# Designing a minibinder for an RlpA family protein

An arginine-rich surface poses a particular chemical problem. Its long, flexible, positively charged side chains attract carboxylates, but water competes for both partners, and charge alone does little to specify an orientation. The site studied here, on a septal ring lytic transglycosylase RlpA family protein from Solirubrobacterales, combined many arginines with an exposed strand edge and neighboring loops.

Target sequence: MSRERGAVRVGQDASYAGRVAGAPRDLRVRLELRRDGRWRTVDRDVVSRGGRFHLEADVNRTGYALARVRVVNSSTVKGDSERVARVHGFRAAYASYYGPGLYGGALACGGRLSPGTIGVAHKTLPCGTRLTFRVGNRQVRARVIDRGPYVGGREFDLTSATRNALGFGDVGTVLVDR

Starting binder, 76 residues: MKYKLIELEDDGTQIISEHDDLREAVEDALEDFDLDLDVEPLLAYFEFGEVDYNFDSEDEREAFLELISLIKIKKV

Predicted complex (target, then binder):
């Protein structure tokens, strides 16, 4: 595996290390992020004699941006690009789960809760808001489908299916990208 | 019937979501990867394995090939 770390906590750097096979001397590369429908350069490097490079992006907020590495066009090399892992910032949030004893019940955002429902409850985020949750190496994208929790100290309640897909416990910290 | 969408990152990360139908899964994937494609060739690919399409342009054909390399869709 190449050294790619796109998914990080806010305050860390996303990083991409790799090699351009057969690189000519002094080949230039850029890390570009997709923002506002455009690719924008956030870091630059010149490959080593072995074609190695290292590129980084500061992660100052939750959310994600698509990422790519571009080889800069030169007199001897045609410029090209390759998609890499998105830059994805996460924060800690306190969560629990719900489901058992509640199946068949109406969800605040519409529909009914089933044992297989992937989703999350939140007090105020708009219904249908798409969130990525992370526990260890597992990531699950779920929509806000319900209101709550109204018990103090908790920001999210995961559906049981979402909890199971993440490997989340009963209550505690989860990483979320919003 | 539900579909599991798996988005594959170069760093080995998988982002999993579930959808009530195939069209929703494909539309979400197109949005997530910022790709402008007709969904119908993708629906045909994931449902029936069809790869014989009349794409309007080479750019569309390449975007189609890119997307199918970035995701998996499974019935659950």
């Amino acid at each position: 595996m190449s050294r790619e770390r796109g998914a990080v906590r806010v305050g860390q750097d996303a990083s991409y290390a790799g090699r351009v096979a057969g690189a000519p001397r002094d080949l230039r590369v850029r890390l570009e992020l997709r923002r506002d429908g455009r690719w924008r350069t956030v870091d630059r490097d010149v490959v080593s004699r072995g074609g190695r490079f290292h590129l980084e992006a500061d992660v100052n907020r939750t959310g994600y941006a698509l990422a790519r590495v571009r080889v800069v066009n030169s007199s001897t090399v045609k410029g090209d690009s390759e998609r890499v892992a998105r830059v994805h910032g996460f924060r800690a949030a306190y969560a629990s789960y719900y489901g058992p004893g509640l199946y068949g019940g109406a969800l605040a955002c519409g529909g009914r809760l089933s044992p297989g429902t992937i989703g999350v409850a939140h007090k105020t985020l708009p219904c249908g808001t798409r969130l990525t949750f992370r526990v260890g190496n597992r990531q699950v994208r779920a929509r806000v489908i319900d209101r709550g929790p109204y018990v103090g100290g908790r920001e999210f309640d995961l559906t049981s299916a979402t909890r199971n897909a993440l490997g989340f416990g009963d209550v505690g910290t989860v990483l979320v990208d919003r | 019937m539900k579909y599991k969408l798996i988005e594959l990152e170069d760093d080995g990360t998988q982002i999993i979501s579930e959808h009530d139908d195939l069209r929703e899964a494909v539309e979400d994937a197109l949005e997530d990867f910022d790709l402008d494609l007709d969904v119908e060739p993708l629906l045909a690919y994931f449902e029936f394995g069809e790869v014989d399409y009349n794409f309007d342009s080479e750019d569309e054909r390449e975007a189609f090939l890119e997307l199918i390399s970035l995701i998996k869709i499974k019935k659950v």

All structures and changes in binding described here were computer predictions, not laboratory measurements.

In the starting model, the binder's second strand lay along the target's edge, with binder Ile16 forming backbone hydrogen bonds to target Gln139 and Arg141. The turn between binder strands 1 and 2 sat near target Glu4, Val84 and Ala85, while acidic residues on strand 1 and helix 1 met the arginines. Each mutant was made from the best design so far and compared with it.

## Strand 2 and the hairpin turn

The first mutant combined Gln14Ile with Lys75Glu and scored above the starting design. Binder Gln14, in strand 2, had only grazed target Gln139, whereas Ile14 made backbone hydrogen bonds with Asn137 and Gln139. The backbone of binder Gly12 also gained a bond to Asn137. Position 75, in strand 3, stayed clear of the target with either residue.

Isoleucine is beta-branched and favors an extended backbone, so it may have helped lengthen the strand pairing, although the effects of the two edits could not be separated. Both were carried forward.

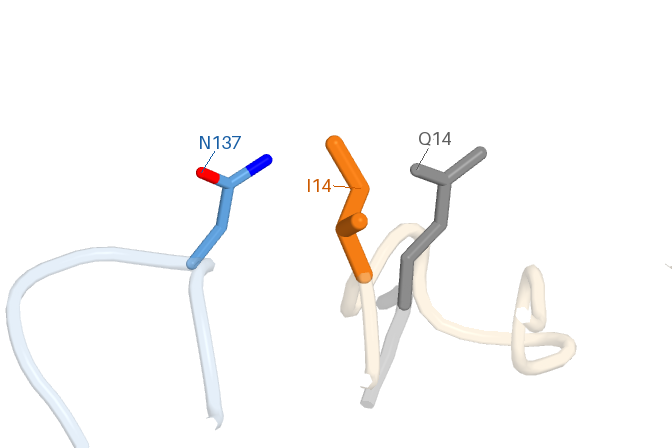
Gln14Ile near target Asn137, with the old side chain in gray, the new one in orange and target residues in blue. Dashes in these pictures mark polar contacts in a single prediction; the text counts only contacts that most of the models share.

Asp11Thr scored far below the best design so far. Binder Asp11, in the turn, had rested against target Glu4 and Ala85 and hydrogen-bonded to the backbone of Gly6. With threonine, the complex could not be modelled reliably. Aspartate suits tight turns and can accept hydrogen bonds from backbone amides, so its loss may have disturbed both the turn and its fit.

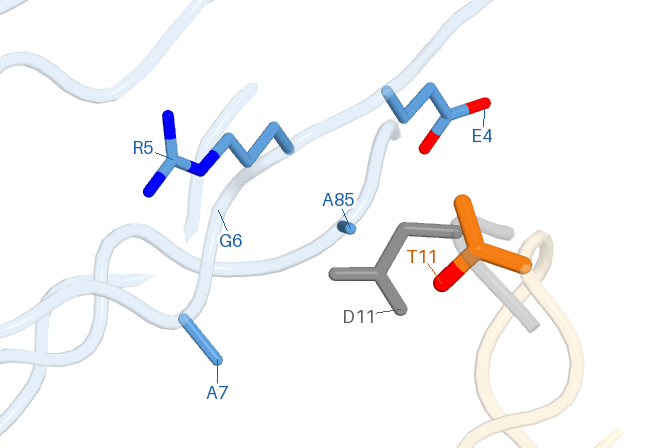
Asp11Thr with target Glu4, Arg5, Gly6, Ala7 and Ala85.

Asp11Lys was also computed to be strongly unfavorable. Lysine might have been expected to pair with target Glu4, yet no dependable binding arrangement emerged to replace the aspartate's contacts. A nearby opposite charge was apparently no substitute for the original side chain's shape and chemistry.

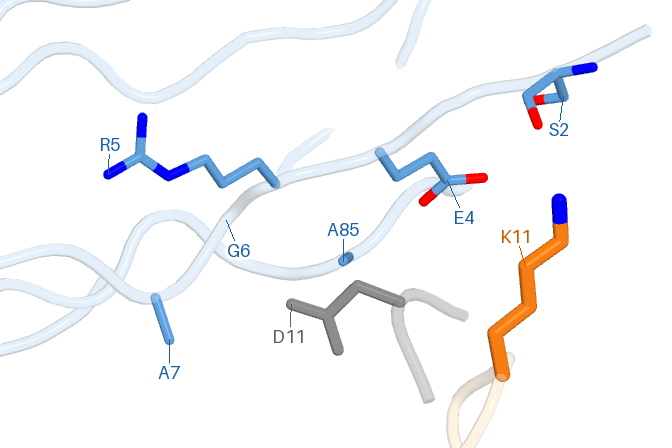
Asp11Lys, laid onto the earlier design's pose, with target residues including Glu4, Gly6 and Ala85.

The Glu18Arg mutant scored below the best design so far. Binder Glu18, at the far end of strand 2, had only brushed target Gly116 and Ile118. Arginine lay more fully against Ile118, but binder Asp10 lost its contacts with Val84 and Ala85, and binder Asp32 lost its salt bridge to Arg86. Adding positive charge opposite an arginine-rich surface may have outweighed the closer packing.

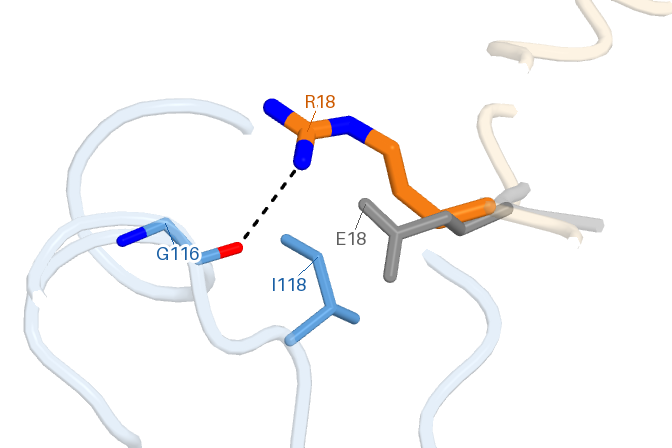
Glu18Arg with target Gly116 and Ile118.

Together, Glu9Gly and Phe33Leu were computed to be very unfavorable. Binder Glu9, in strand 1, had formed salt bridges with target Arg83 and Arg86, touched Ala85 and hydrogen-bonded to the Arg86 backbone. Binder Phe33, in helix 1, had leaned on Arg83. The mutant, which could not be placed with confidence, lacked both a well-connected carboxylate and an aromatic ring. Either loss could have been responsible.

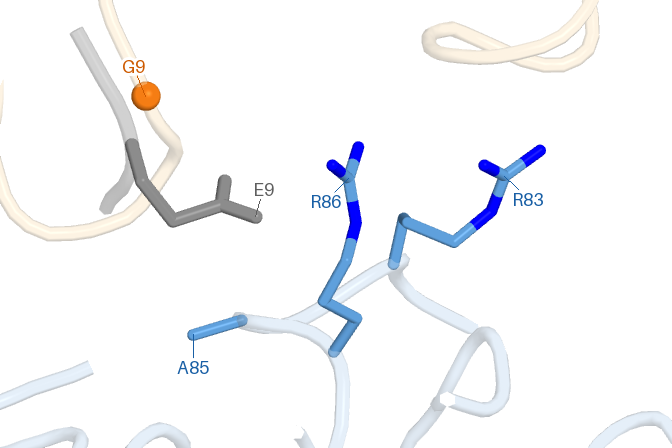
Glu9Gly with target Arg83, Ala85 and Arg86.

Asp10Ser scored above the best design so far and was kept. Binder Asp10, in the turn, had a salt bridge to target Arg83 and contacts with Val84 and Ala85, but it also held a negative charge close to Glu4. Serine instead hydrogen-bonded to Glu4 and to the Ala85 backbone. Replacing a likely repulsion with hydrogen bonds appeared to be worth more than the lost salt bridge, even on this positively charged target.

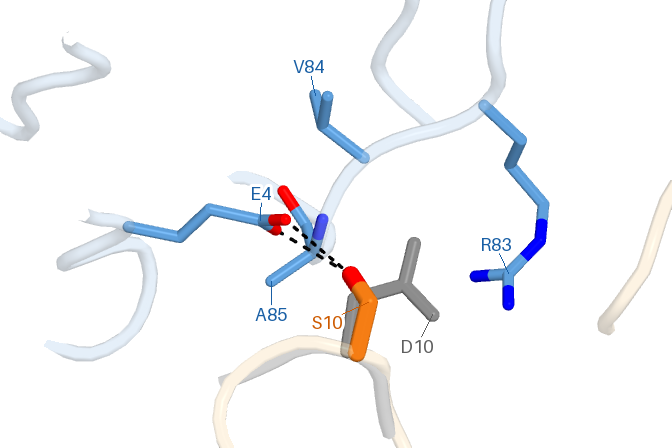
Asp10Ser with target Glu4, Arg83, Val84 and Ala85.

## Helix 1 and the neighboring strand

Asp32Glu was computed to be unfavorable. Binder Asp32, in helix 1, had bridged target Arg86 and Arg141. Glutamate kept those salt bridges, reached Arg130 and hydrogen-bonded to Tyr64. These richer contacts did not explain the result, though a longer, more flexible side chain may have cost more to hold in place.

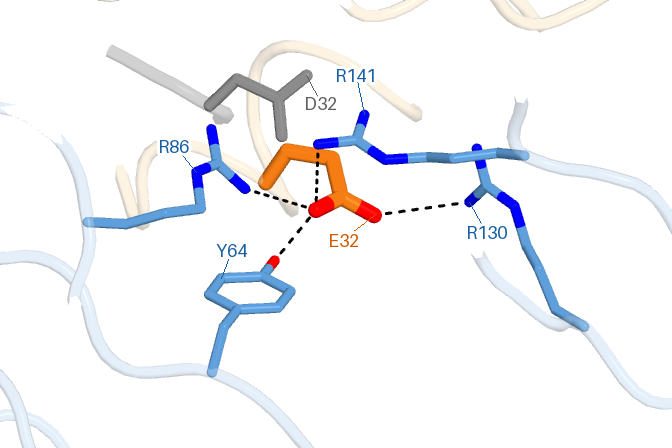
Asp32Glu with target Tyr64, Arg86, Arg130 and Arg141.

Ile16Leu scored about level with the best design so far and was not adopted. Leucine preserved the backbone hydrogen bonds from strand 2 to target Gln139 and Arg141 and added a contact with Val140. Because the pairing ran through the main chain, either hydrophobic isomer could apparently support it.

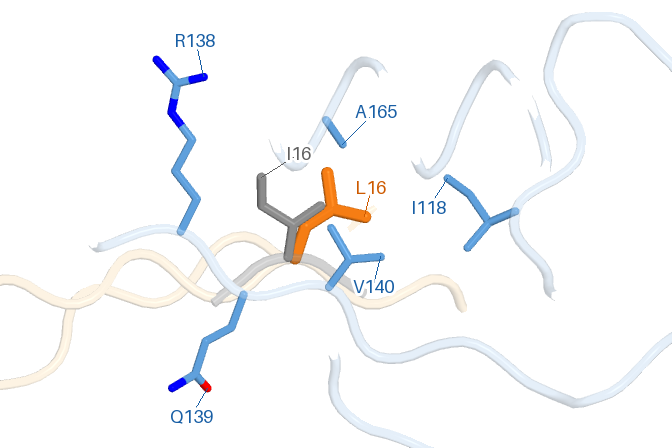
Ile16Leu with target Ile118, Arg138, Gln139, Val140 and Ala165.

The mutant carrying Gly12Asn and Glu31Gln fell far below the best design so far. The backbone of binder Gly12, at the start of strand 2, had hydrogen-bonded to target Asn137, which asparagine scarcely reached. Binder Ile14 lost its backbone bond to Asn137 too, and binder Thr13 lost a hydrogen bond to Arg134. Position 31, in helix 1, made only glancing contact, with target Leu66 before and Arg130 afterward.

Glycine's conformational freedom may have been needed where the turn entered the strand, but the simultaneous loss of a negative charge could also have mattered.

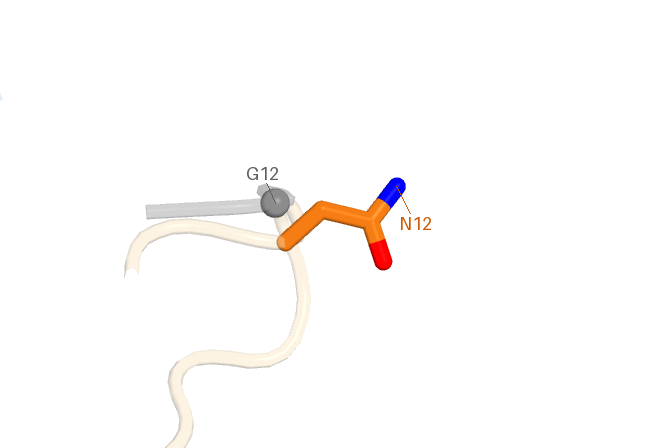
Gly12Asn, with no target residue close enough to be drawn.

## Helix 3 and the turn

Asp59Ala was computed to be neutral and was not kept. Position 59, in binder helix 3, made no persistent contact with the target as either aspartate or alanine, so removing the carboxylate left no evident gap in the interface.

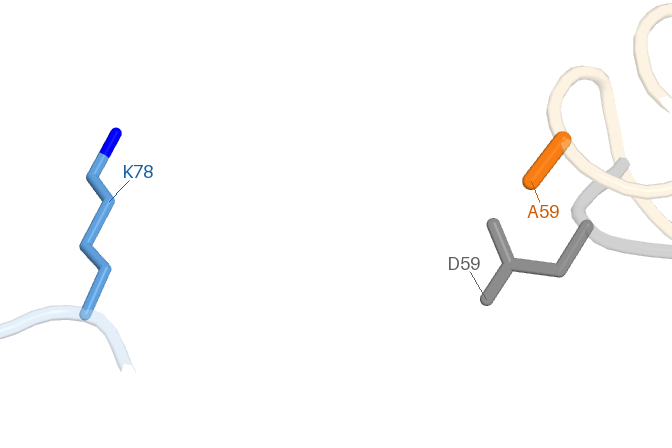
Asp59Ala with target Lys78.

Pairing Ser10Val with Leu70Glu gave a mutant that scored far below the best design so far. Valine lay against target Val84 and Ala85 but could not make the serine hydroxyl's hydrogen bonds to Glu4 and the Ala85 backbone. Binder Asp11 also lost contact with Glu4. In helix 3, Leu70 had lightly touched target Arg83, and glutamate found no lasting partner. The lost hydrogen bonds offered a plausible explanation, although the helix edit may have contributed.

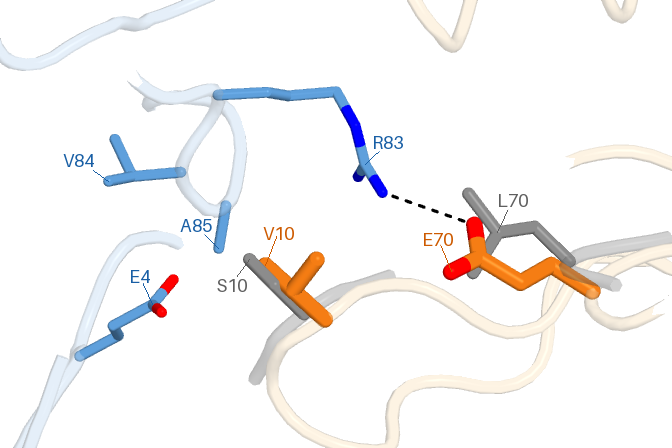
Ser10Val and Leu70Glu, with target Glu4, Arg83, Val84 and Ala85.

Asp59Asn scored essentially the same as the best design so far, which therefore kept its aspartate. Like alanine, asparagine did not engage the target, suggesting that charge at this position mattered little.

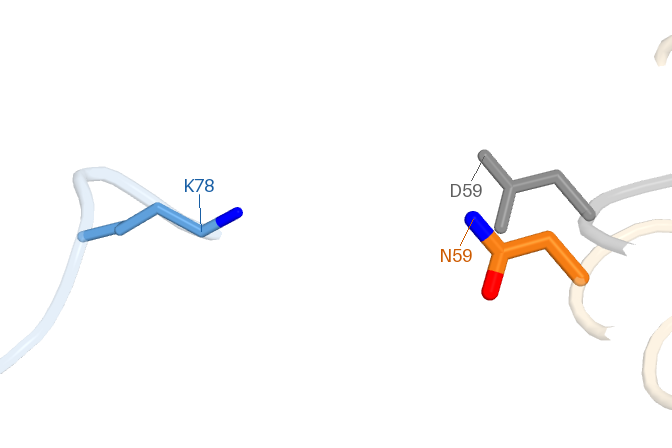
Asp59Asn with target Lys78.

For Asp11Val, the computed effect was strongly unfavorable. Binder Asp11 had still been nestled against target Glu4 and Ala85, and the valine mutant yielded no trustworthy model of the complex. A small polar residue, a long basic one and now a hydrophobic one had all failed here, consistent with a specific role for aspartate in the turn.

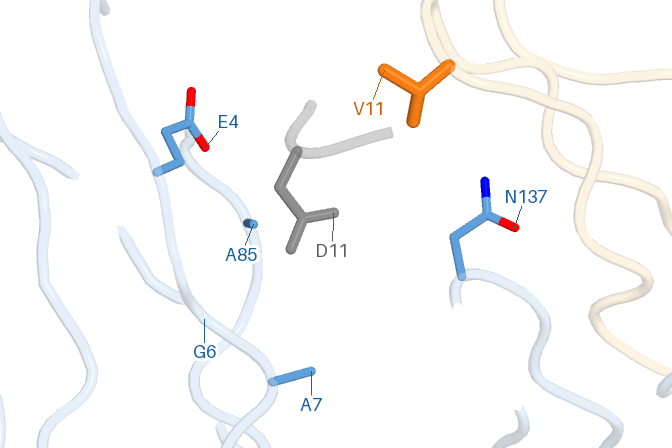
Asp11Val, laid onto the earlier design's pose, with target Glu4, Gly6, Ala7, Ala85 and Asn137.

## Side chains along strand 2

Ile14Arg scored below the best design so far. The backbone hydrogen bonds to target Asn137 and Gln139 gave way to a faint contact with Gln139. The binder also shifted, and its Glu9 left Ala85 and Arg86 for Ala7 and His88. Arginine thus resembled the original glutamine in pairing poorly, supporting the inference that a beta-branched residue helped hold this strand in shape.

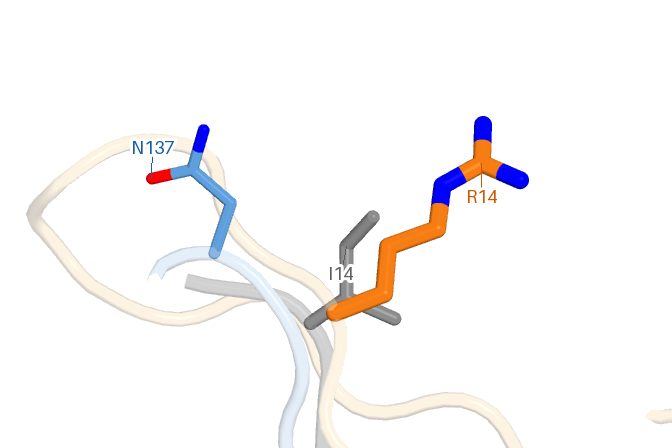
Ile14Arg near target Asn137.

Thr13Glu combined with Ile15Gln was computed to be highly unfavorable. Binder Thr13 had hydrogen-bonded to target Arg134 and rested on Gln139, while glutamate formed a salt bridge to Arg134. Binder Gln15 retained the isoleucine's contacts with Gln139 and Arg141 and added hydrogen bonds to Thr132 and Gln139.

However, binder Gly12 and Ile14 both lost their backbone bonds to Asn137. Removing two beta-branched residues may have loosened the strand more than the new polar contacts could repay, though neither edit was tested alone.

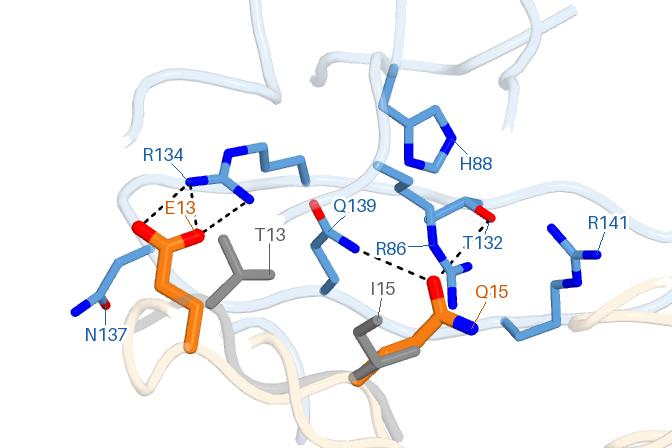
Thr13Glu and Ile15Gln, with target residues including Thr132, Arg134, Asn137, Gln139 and Arg141.

## The acidic face of helix 1

Asp28Glu was computed to be favorable and was carried forward. Binder Asp28 had formed salt bridges in the starting model but no longer engaged the target consistently. Glutamate, longer by one methylene group, formed salt bridges with target Arg130 and Arg141, and binder Glu7 regained a salt bridge to Arg141. The extra reach probably suited the gap between this part of the helix and the arginines.

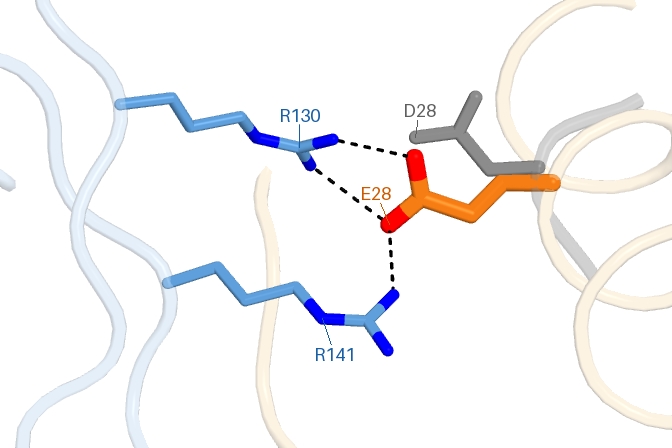
Asp28Glu with target Arg130 and Arg141.

The Asp32Leu mutant scored far below the new best design so far. Leucine lay against target Arg141, and its backbone hydrogen-bonded to Arg86, but the aspartate's salt bridges to both were gone. A nonpolar group was probably a poor replacement for a carboxylate between two positive charges.

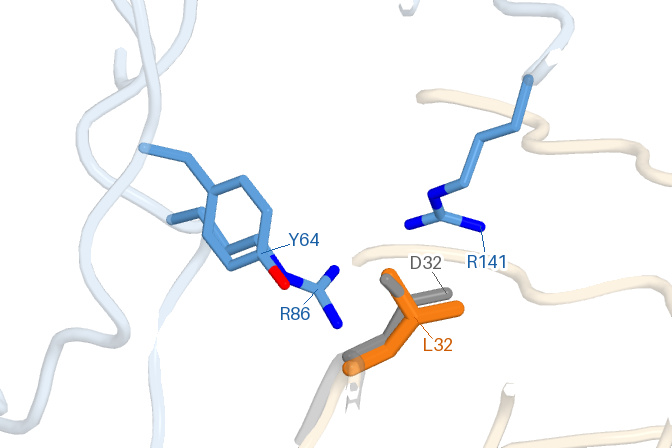
Asp32Leu with target Tyr64, Arg86 and Arg141, the old binder laid onto the new pose.

Asp32Glu, tried again with Glu28 present, was computed to be strongly unfavorable. Glutamate again preserved the salt bridges to target Arg86 and Arg141 and added a hydrogen bond to Tyr64, but this time it had no salt bridge to Arg130. The contacts alone did not account for so large a penalty. The same lengthening that helped at position 28 hurt one helical turn away, suggesting that each carboxylate had its own preferred reach.

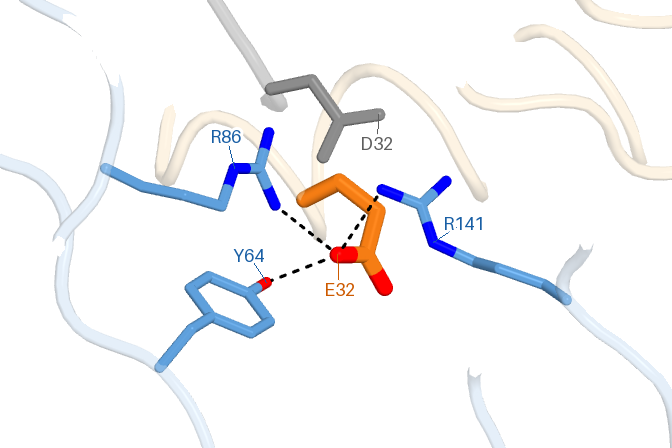
Asp32Glu with target Tyr64, Arg86 and Arg141.

## What the target asks of a binder

The best design overall was the Asp28Glu mutant, which also carried Asp10Ser, Gln14Ile and Lys75Glu. It scored far above the starting design, and its interface was predicted with confidence.

Final sequence: MKYKLIELESDGTIIISEHDDLREAVEEALEDFDLDLDVEPLLAYFEFGEVDYNFDSEDEREAFLELISLIKIKEV

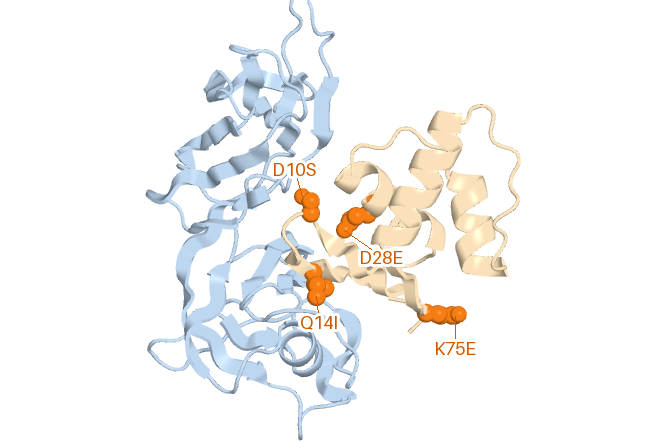
The final complex, with the target in pale blue, the binder in pale orange and side chains that differ from the start as orange spheres.

The predictions favored a binder strand paired through its backbone with target Asn137, Gln139 and Arg141. Isoleucine suited binder position 14, and either isoleucine or leucine served at 16. Paired edits suggested, less firmly, keeping Gly12 and the beta-branched Thr13 and Ile15. In the turn, the models preferred a small hydrogen-bond donor at position 10, facing target Glu4, and aspartate at 11.

Against the arginines, the predictions favored carboxylates of the appropriate length: glutamate at binder position 28 for target Arg130 and Arg141, and aspartate at 32 for Arg86 and Arg141. Binder Glu9 and Phe33 appeared worth keeping against Arg83, although they were only changed together, while position 59 was tolerant.

The predictions disfavored an acid at binder position 10, arginine at 14 or 18, the replacements tried for Asp11 and Asp32, and new side-chain contacts gained at the expense of backbone pairing.